Target, a YdhG-like domain-containing protein from Micrococcales: MAPFETVEAYLSALSGPSRDAVERLRATILAELPGAEERISYGIPAFFVDGRVAMYVAGWKGHVSVYPIPEGDEAYAAETAPYVAGRGTLKFPLSAPLPLELVARTARLHLNRVRGTGQPAG

Starting nanobody, numbered sequentially rather than by an antibody scheme: QVQLVESGGGLVQAGGSLRLSCTASGRTSNILDMAWFRQAPGKEREFLATVMLIFGITYYMDSVKGRFTISRDKGKNTVYLQMDSLKPEDTAVYYCTAERMGYESTEYWGQGTQVTVSS

Here is the predicted structure of the unmutated complex.
């Protein structure tokens, strides 16, 4: 299968429930990442801030996923624990409500990481 | 397919240091992270540290934070585990592992390298 060239092409290829879920994740993430550039990277949607990759999202048959899991405080770690798959994936089943507030917080943590680690300090 | 090859294990005195390395080869373009685990005889594998290669993020378990440092070689899929202030309880087989972004978190594991810390 040829790689998708645009996020819109990627979304169009998803099943209805998966597409709806990824669109909601995308909207939530974009609201938290002002000025983010969207691209397809490694075959899935990626969000870039200031030229650096902040996060990825993907839609699958029975779930959606977000990469990577950012470092957060103990409350964040506890709230993400039910969704952790492996070491770097948050996996949200399509059979349950999407925790969009948690996704928003995840995006904010990645924004802080990208801008905090990308700062010119000499 | 991802192949992982560890090296750098051996025997070291308590208080000493070792540097482990792990190189990933094969279909490596979408590796999410490379990580180190260890397994002492009769115990479960224990996560130690990871680096999210695309993102440059590192994460450590508290038990090794400050003593162990994970790092990577830019431009290659090679990670290192620098282990300082080693203790006899650090004796274990150390494994490199990798996960890719995909439908499921597919884990790949190396053969392991023995680290023995003598008192």
């Amino acid at each position: 299968m040829a790689p998708f060239e645009t996020v819109e092409a990627y979304l169009s290829a998803l099943s209805g429930p998966s597409r709806d879920a990824v669109e909601r994740l995308r909207a939530t993430i974009l609201a938290e990442l002002p000025g983010a550039e969207e691209r397809i990277s490694y075959g899935i949607p990626a969000f870039f801030v200031d030229g650096r990759v902040a996060m990825y999202v993907a839609g699958w048959k029975g779930h959606v996923s977000v990469y990577p899991i950012p470092e957060g405080d103990e409350a964040y770690a506890a709230e993400t624990a039910p969704y952790v798959a492996g070491r770097g994936t948050l996996k949200f089943p399509l059979s349950a409500p999407l925790p969009l507030e948690l996704v928003a917080r995840t995006a904010r943590l990645h924004l802080n990481r990208v801008r905090g680690t990308g700062q010119p300090a000499g | 397919q991802v192949q992982l090859v560890e090296s750098g294990g051996g025997l070291v005195q308590a208080g000493g240091s070792l540097r482990l390395s792990c190189t990933a080869s094969g279909r490596t373009s979408n590796i999410l992270d490379m990580a180190w685990f260890r397994q002492a005889p009769g115990k479960e594998r224990e996560f130690l540290a990871t680096v999210m290669l695309i993102f440059g993020i590192t994460y450590y378990m508290d038990s090794v934070k400050g003593r162990f440092t994970i790092s990577r070689d830019k431009g290659k899929n090679t990670v290192y585990l620098q282990m300082d202030s080693l203790k006899p309880e650090d004796t274990a087989v150390y494994y490199c592992t990798a996960e890719r972004m995909g439908y499921e978190s597919t884990e790949y594991w190396g053969q392991g390298t023995q680290v023995t810390v003598s008192s």

The site combined aromatic target residues, including Tyr42, Tyr56, Trp60 and Tyr67, with a loop carrying Arg87 and Gly88. All three of the nanobody's CDR loops reached it. Every structure and binding effect described here was computed, not measured. Each mutant was compared with the template, meaning the best design up to that point.

## Positions 32 and 102

Per the model, p.Leu32Val with p.Gly102Leu probably impaired recognition of the target severely. In the starting binder, CDR1's Leu32 lay against the target's Tyr67 and Gly88, and the backbone of CDR3's Gly102 hydrogen-bonded to that tyrosine. The mutant could not be placed reliably, so neither the shorter side chain nor the bulkier one could be singled out.

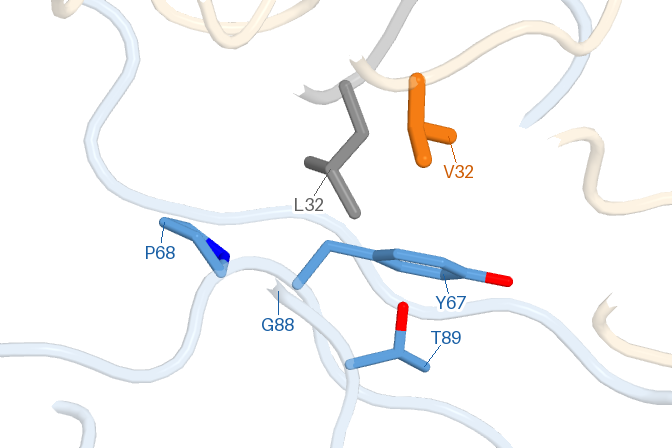
The p.Leu32Val site near target Tyr67, Pro68, Gly88 and Thr89, with the old side chain gray, the new one orange and the target's residues blue. Here and below, any dashes link polar atoms that lie close in one sampled model; the discussion ignores those that don't recur across predictions.

## Positions 32 and 59

In the mutant carrying p.Leu32Phe and p.Tyr59Val, the binder's predicted hold was stronger. The pose shifted, and Phe32 kept target Tyr67 while trading Gly88 for Tyr42, Ile44 and Tyr56. A ring plausibly suited this aromatic patch. In CDR2, Val59 met the target's Ile69 and Gly88, where tyrosine had made no lasting contact. Credit could not be divided, and both substitutions entered the template.

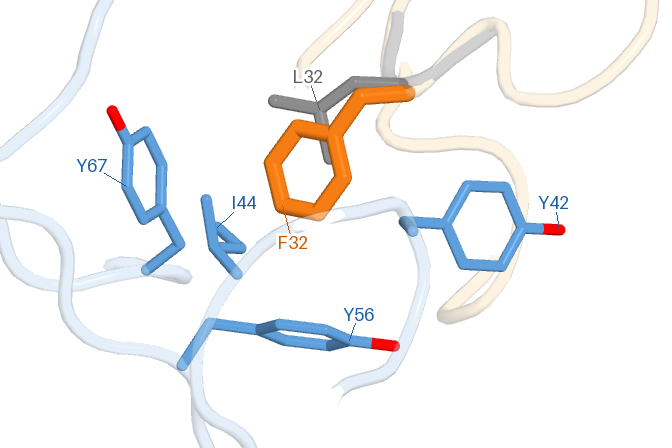
p.Leu32Phe among target Tyr42, Ile44, Tyr56 and Tyr67, with the old binder overlaid on the new pose.

## Positions 97 and 101

When p.Thr97Glu and p.Met101Ile were made in CDR3, predicted affinity dropped sharply. The binder's Thr97 had hydrogen-bonded to target Arg87, while Met101 had nestled against target Ile44, Trp60 and Tyr67. No dependable pose emerged. Glutamate may have crowded the acids already around the arginine, or isoleucine's early branch may have fitted poorly.

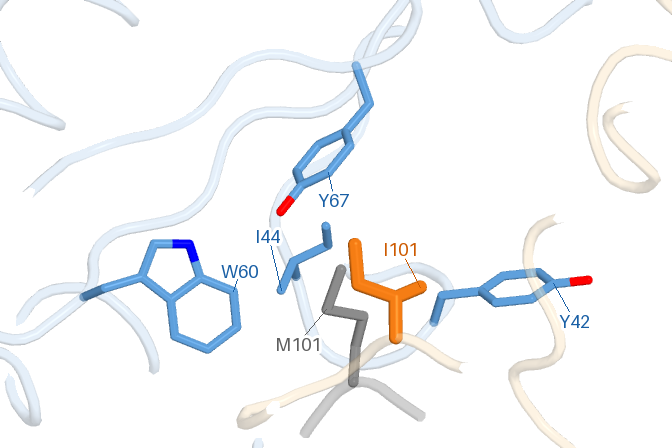
p.Met101Ile beside target Tyr42, Ile44, Trp60 and Tyr67.

## Positions 102 and 105

From what the model said, p.Gly102Ile with p.Ser105Phe likely diminished binding greatly. The template's Gly102 only grazed target Tyr42 and Gly43, and its Ser105 rested on target Trp60. Both substitutions added bulk to CDR3, but without a trustworthy pose there were no new contacts to explain the loss.

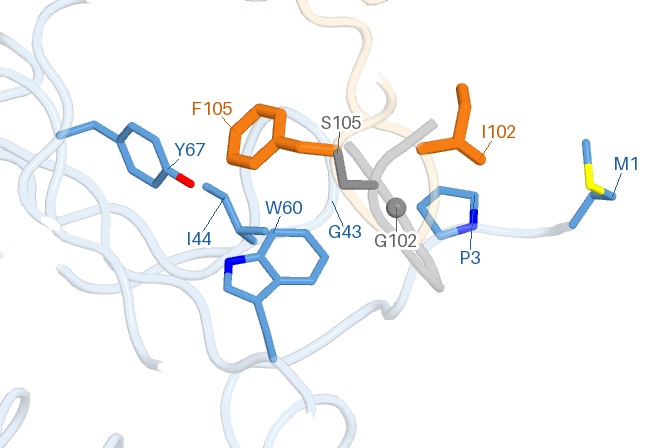
p.Ser105Phe and p.Gly102Ile, with target Met1, Pro3, Gly43, Ile44, Trp60 and Tyr67.

## Positions 35 and 99

The binder was modified through p.Ala35Glu and p.Glu99Trp, and its computed affinity fell steeply. CDR3's Glu99 had formed a salt bridge with target Arg87, which CDR1's Ala35 just brushed. The model found no convincing arrangement for the mutant. Tryptophan could not supply the lost charge, and a new acid at position 35 apparently did not rescue the pair.

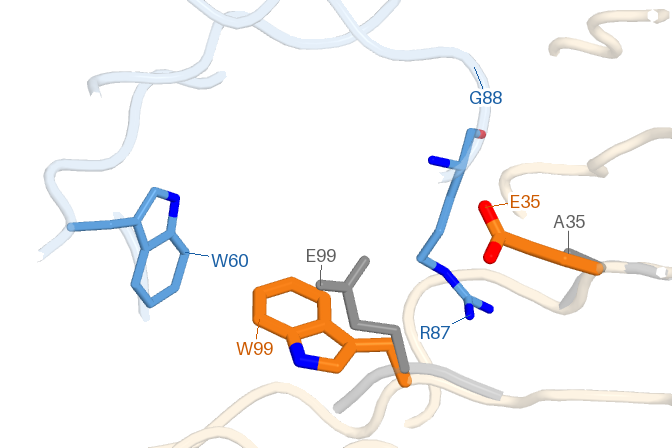
p.Glu99Trp and p.Ala35Glu overlaid on the earlier design's pose, near target Trp60, Arg87 and Gly88.

## Positions 57 and 102

Setting p.Ile57Tyr with p.Gly102Phe against the template gave the template a large advantage in predicted binding. In CDR2, Tyr57 kept isoleucine's contact with target Arg113 but lost Pro68. Phe102 reached the target's Tyr42, Ile44 and Trp60, yet the pose moved and the binder's Phe32 left target Tyr42, Tyr56 and Tyr67. The new ring may have gained its place at the expense of a more useful one.

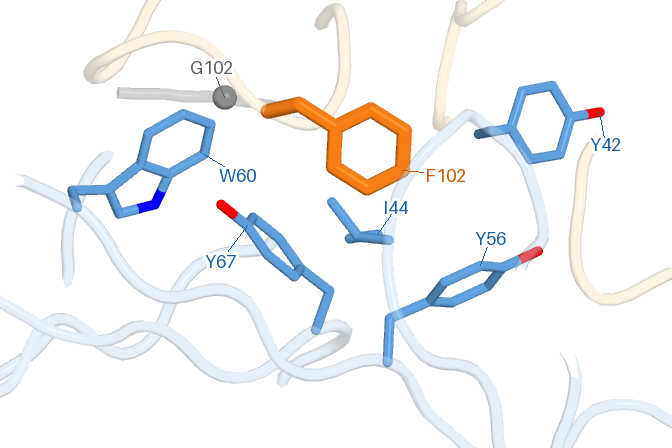
p.Gly102Phe with target Tyr42, Ile44, Tyr56, Trp60 and Tyr67, the old binder superposed on the new pose.

## Position 34

Per the model, p.Met34Asp probably did serious harm to recognition. CDR1's Met34 had hardly met target Arg87, and the mutant had no reliable pose. This position usually points into a nanobody's core, so burying a charge may have disturbed the fold supporting the loops.

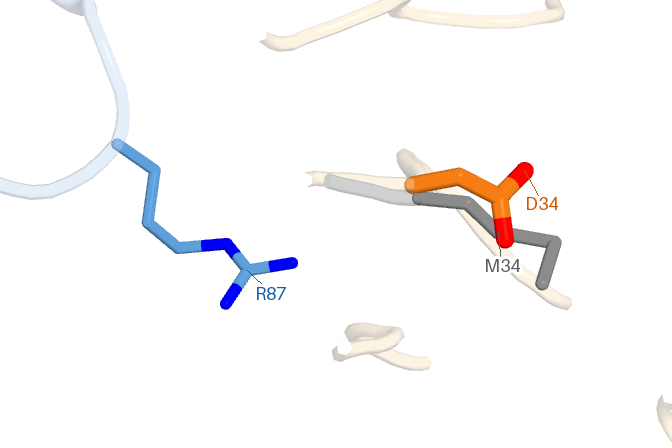
p.Met34Asp overlaid on the earlier design's pose, with target Arg87.

## Positions 97 and 105

In the mutant with p.Thr97Val and p.Ser105Lys, the modelled hold was weaker. Valine matches threonine's shape but lacks its hydroxyl, and the binder's hydrogen bond from position 97 to target Arg87 gave way to a faint touch. Lys105 did not maintain serine's contact with target Trp60. The pose also shifted, pulling the binder's Phe32 off target Tyr42 and Tyr56. Any of these losses could have contributed.

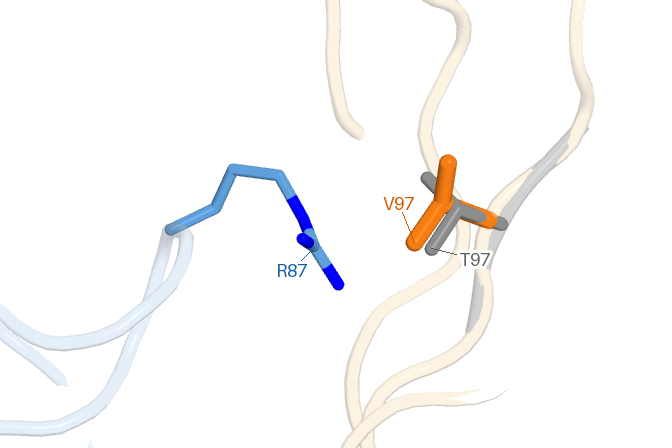
p.Thr97Val beside target Arg87, with the old binder laid over the new pose.

## Positions 54 and 103

With p.Ile54Val and p.Tyr103His, predicted affinity climbed. In CDR2, the shorter Val54 gave up target Val53 but retained Tyr42 and Tyr56. In CDR3, His103 kept tyrosine's contact with target Phe4, added Met1 and hydrogen-bonded to the backbone of Ala2. The compact, polar ring may have suited the target's N-terminus, though its effect was not isolated. Both substitutions were carried forward.

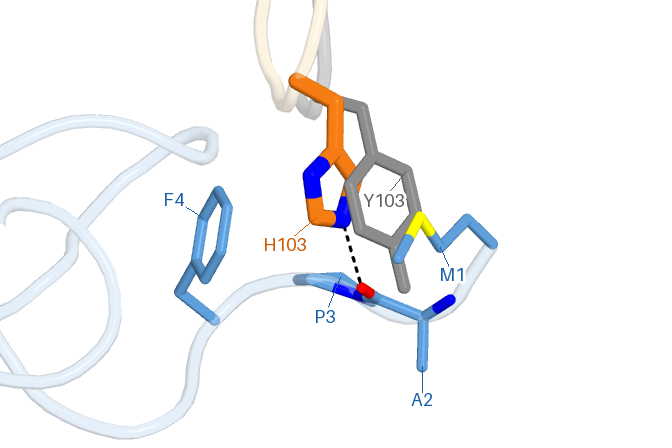
p.Tyr103His alongside target Met1, Ala2, Pro3 and Phe4.

## Position 102

By the model's account, p.Gly102Leu alone likely weakened binding a great deal. Glycine had skimmed the target's Tyr10, Gly43, Ile44 and Trp60, whereas leucine leaned on Pro3. The binder's Thr50 also lost a hydrogen bond to the backbone of target Arg87. These small contact changes did not explain so large a drop.

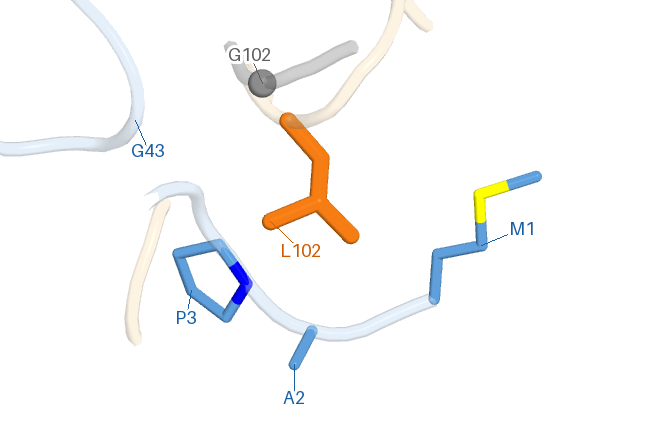
p.Gly102Leu near target Met1, Ala2, Pro3 and Gly43.

## Position 101

The binder received p.Met101Leu, and its expected affinity rose. Leucine touched the same target residues as methionine: Ile44, Trp60 and Tyr67. Meanwhile, the binder's Phe32 lost target Ile44, and His103 lost its hydrogen bond, so contacts did not account for the gain. Leucine may have filled this hydrophobic space with less flexibility to surrender, and unlike isoleucine it branches away from the backbone. It joined the template.

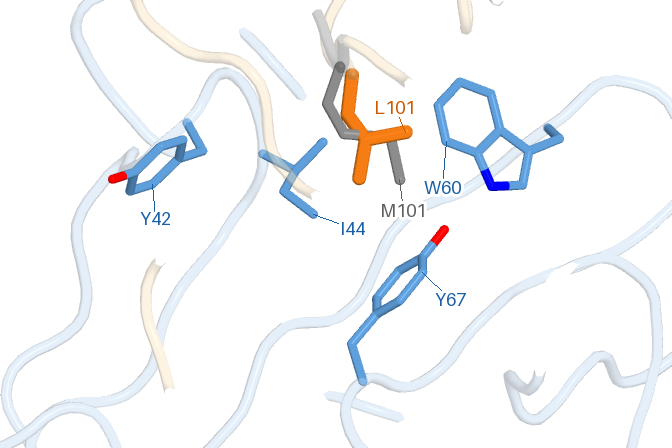
p.Met101Leu among target Tyr42, Ile44, Trp60 and Tyr67.

## Positions 99 and 102

Between the mutant bearing p.Glu99Arg and p.Gly102Ile and the template, predicted binding favored the template. The binder's Arg99 put a positive charge beside target Arg87, replacing a salt bridge with probable repulsion. Ile102 only brushed target Tyr42, where glycine had lightly touched a wider patch. The charge reversal was the likelier cause, although this pair could not establish that.

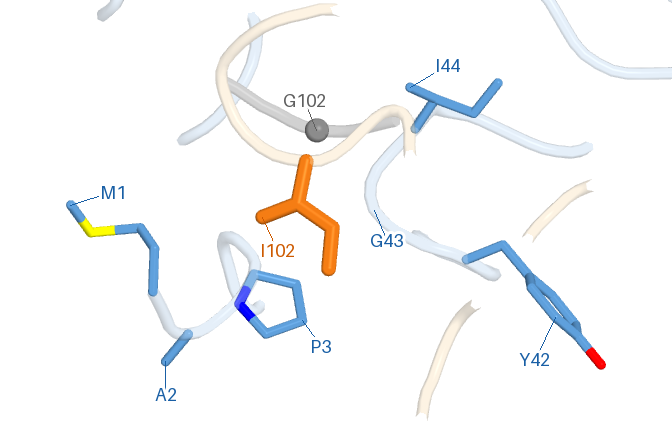
p.Gly102Ile with target Met1, Ala2, Pro3, Tyr42, Gly43 and Ile44.

## Positions 102 and 107

Per the model, p.Gly102Ser with p.Glu107Tyr probably impaired recognition badly. The binder's Ser102 made only glancing contact with target Gly43. In CDR3, Tyr107 lay against target Arg87 but could not reproduce glutamate's salt bridge, and Thr50 lost its hydrogen bond to the arginine's backbone. Packing seemed a poor replacement for charge pairing, though serine may have shared the blame.

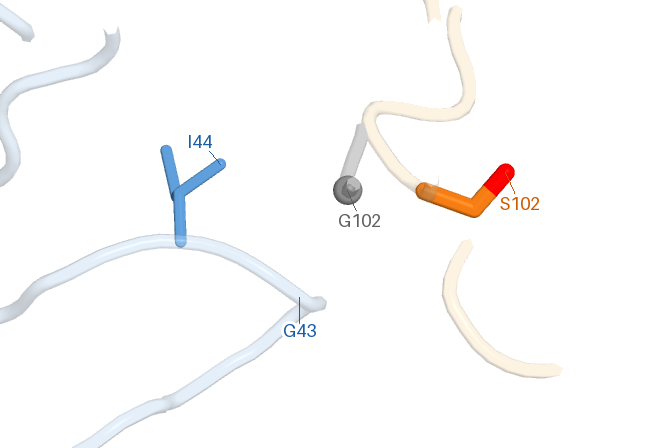
p.Gly102Ser next to target Gly43 and Ile44.

## Position 99

In the mutant with only p.Glu99Arg, the computed hold was weaker. Like charges again met at target Arg87 in place of the salt bridge. The binder's Thr97 no longer packed against that arginine, and Thr50 lost its hydrogen bond to it. Reversing this charge was therefore enough to lower predicted binding without any change at position 102.

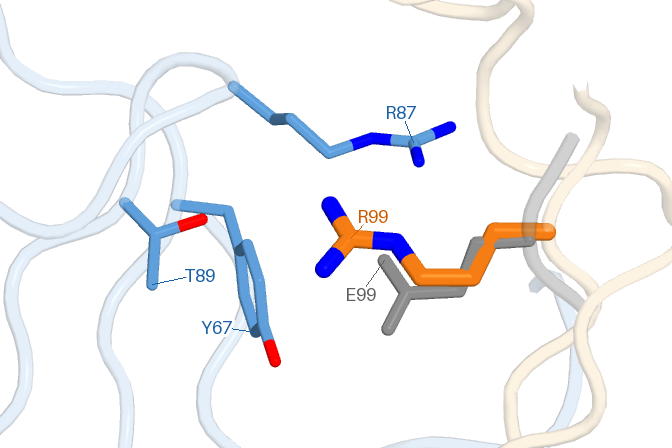
p.Glu99Arg with target Tyr67, Arg87 and Thr89.

## Positions 59 and 102

When p.Val59Tyr and p.Gly102Ile were made together, predicted affinity increased. The binder's Val59 had by then touched only target Gly88, while the restored tyrosine also spanned Ile69 and Val84. It had lacked steady contacts in the starting design, so its usefulness appeared to depend on the pose.

Ile102 settled against target Pro3, the binder's Phe32 regained target Ile44, and His103 recovered its hydrogen bond to target Ala2. Leucine at position 102 had also reached Pro3 and fared poorly, so that contact alone was no explanation. Neither substitution was isolated, and both were kept.

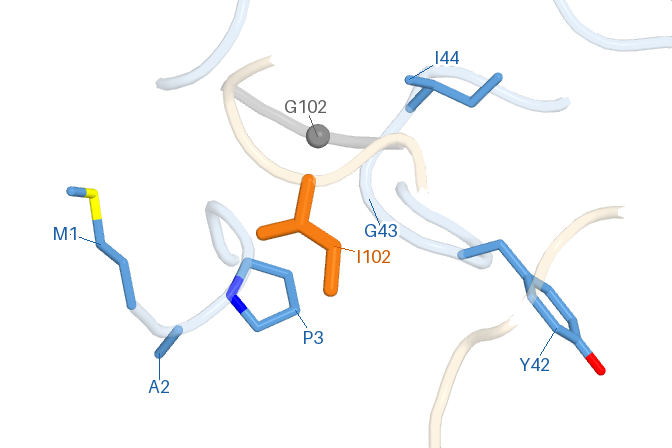
p.Gly102Ile shown with target Met1, Ala2, Pro3, Tyr42, Gly43 and Ile44.

## The resulting design

That last mutant was the best overall, with a confidently modelled interface and far better predicted binding than the start. It differed by p.Leu32Phe, p.Ile54Val, p.Met101Leu, p.Gly102Ile and p.Tyr103His, since position 59 had returned to tyrosine.

Final nanobody: QVQLVESGGGLVQAGGSLRLSCTASGRTSNIFDMAWFRQAPGKEREFLATVMLVFGITYYMDSVKGRFTISRDKGKNTVYLQMDSLKPEDTAVYYCTAERLIHESTEYWGQGTQVTVSS

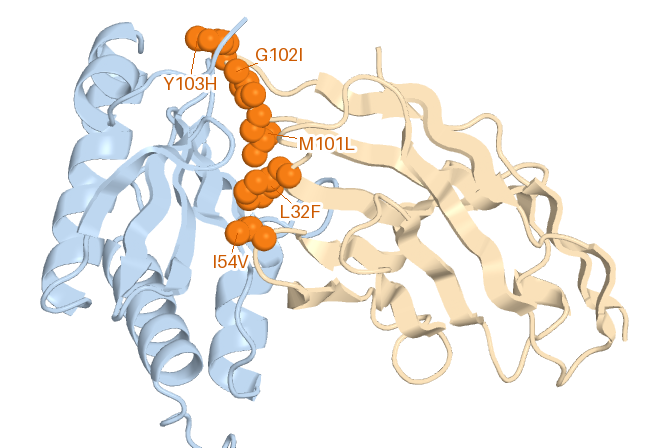
The final complex, with the target pale blue, the binder pale orange and side chains that differ from the start as orange spheres.

## What this target wants

The predictions favored surrounding the target's Arg87 with acidic and polar binder residues: salt bridges from Asp33, Glu99 and Glu107, and a hydrogen bond from Thr97. Framework residues Phe37 and Phe47 packed against the same arginine.

On the target's aromatic face, they favored a ring at binder position 32 and leucine at 101, the clearest single improvement. CDR2 supplied further hydrophobic cover through Met52, Val54, Phe55 and Ile57, with Tyr59 reaching target Ile69 and Val84. The binder's His103 offered a small hydrogen-bonding ring to the target's N-terminus.

The predictions argued against a positive charge at binder position 99, trading away the acids facing Arg87, or putting aspartate at the probably buried position 34. Position 102 called for caution: leucine was strongly disfavored, and isoleucine featured in an improvement only alongside the restored Tyr59.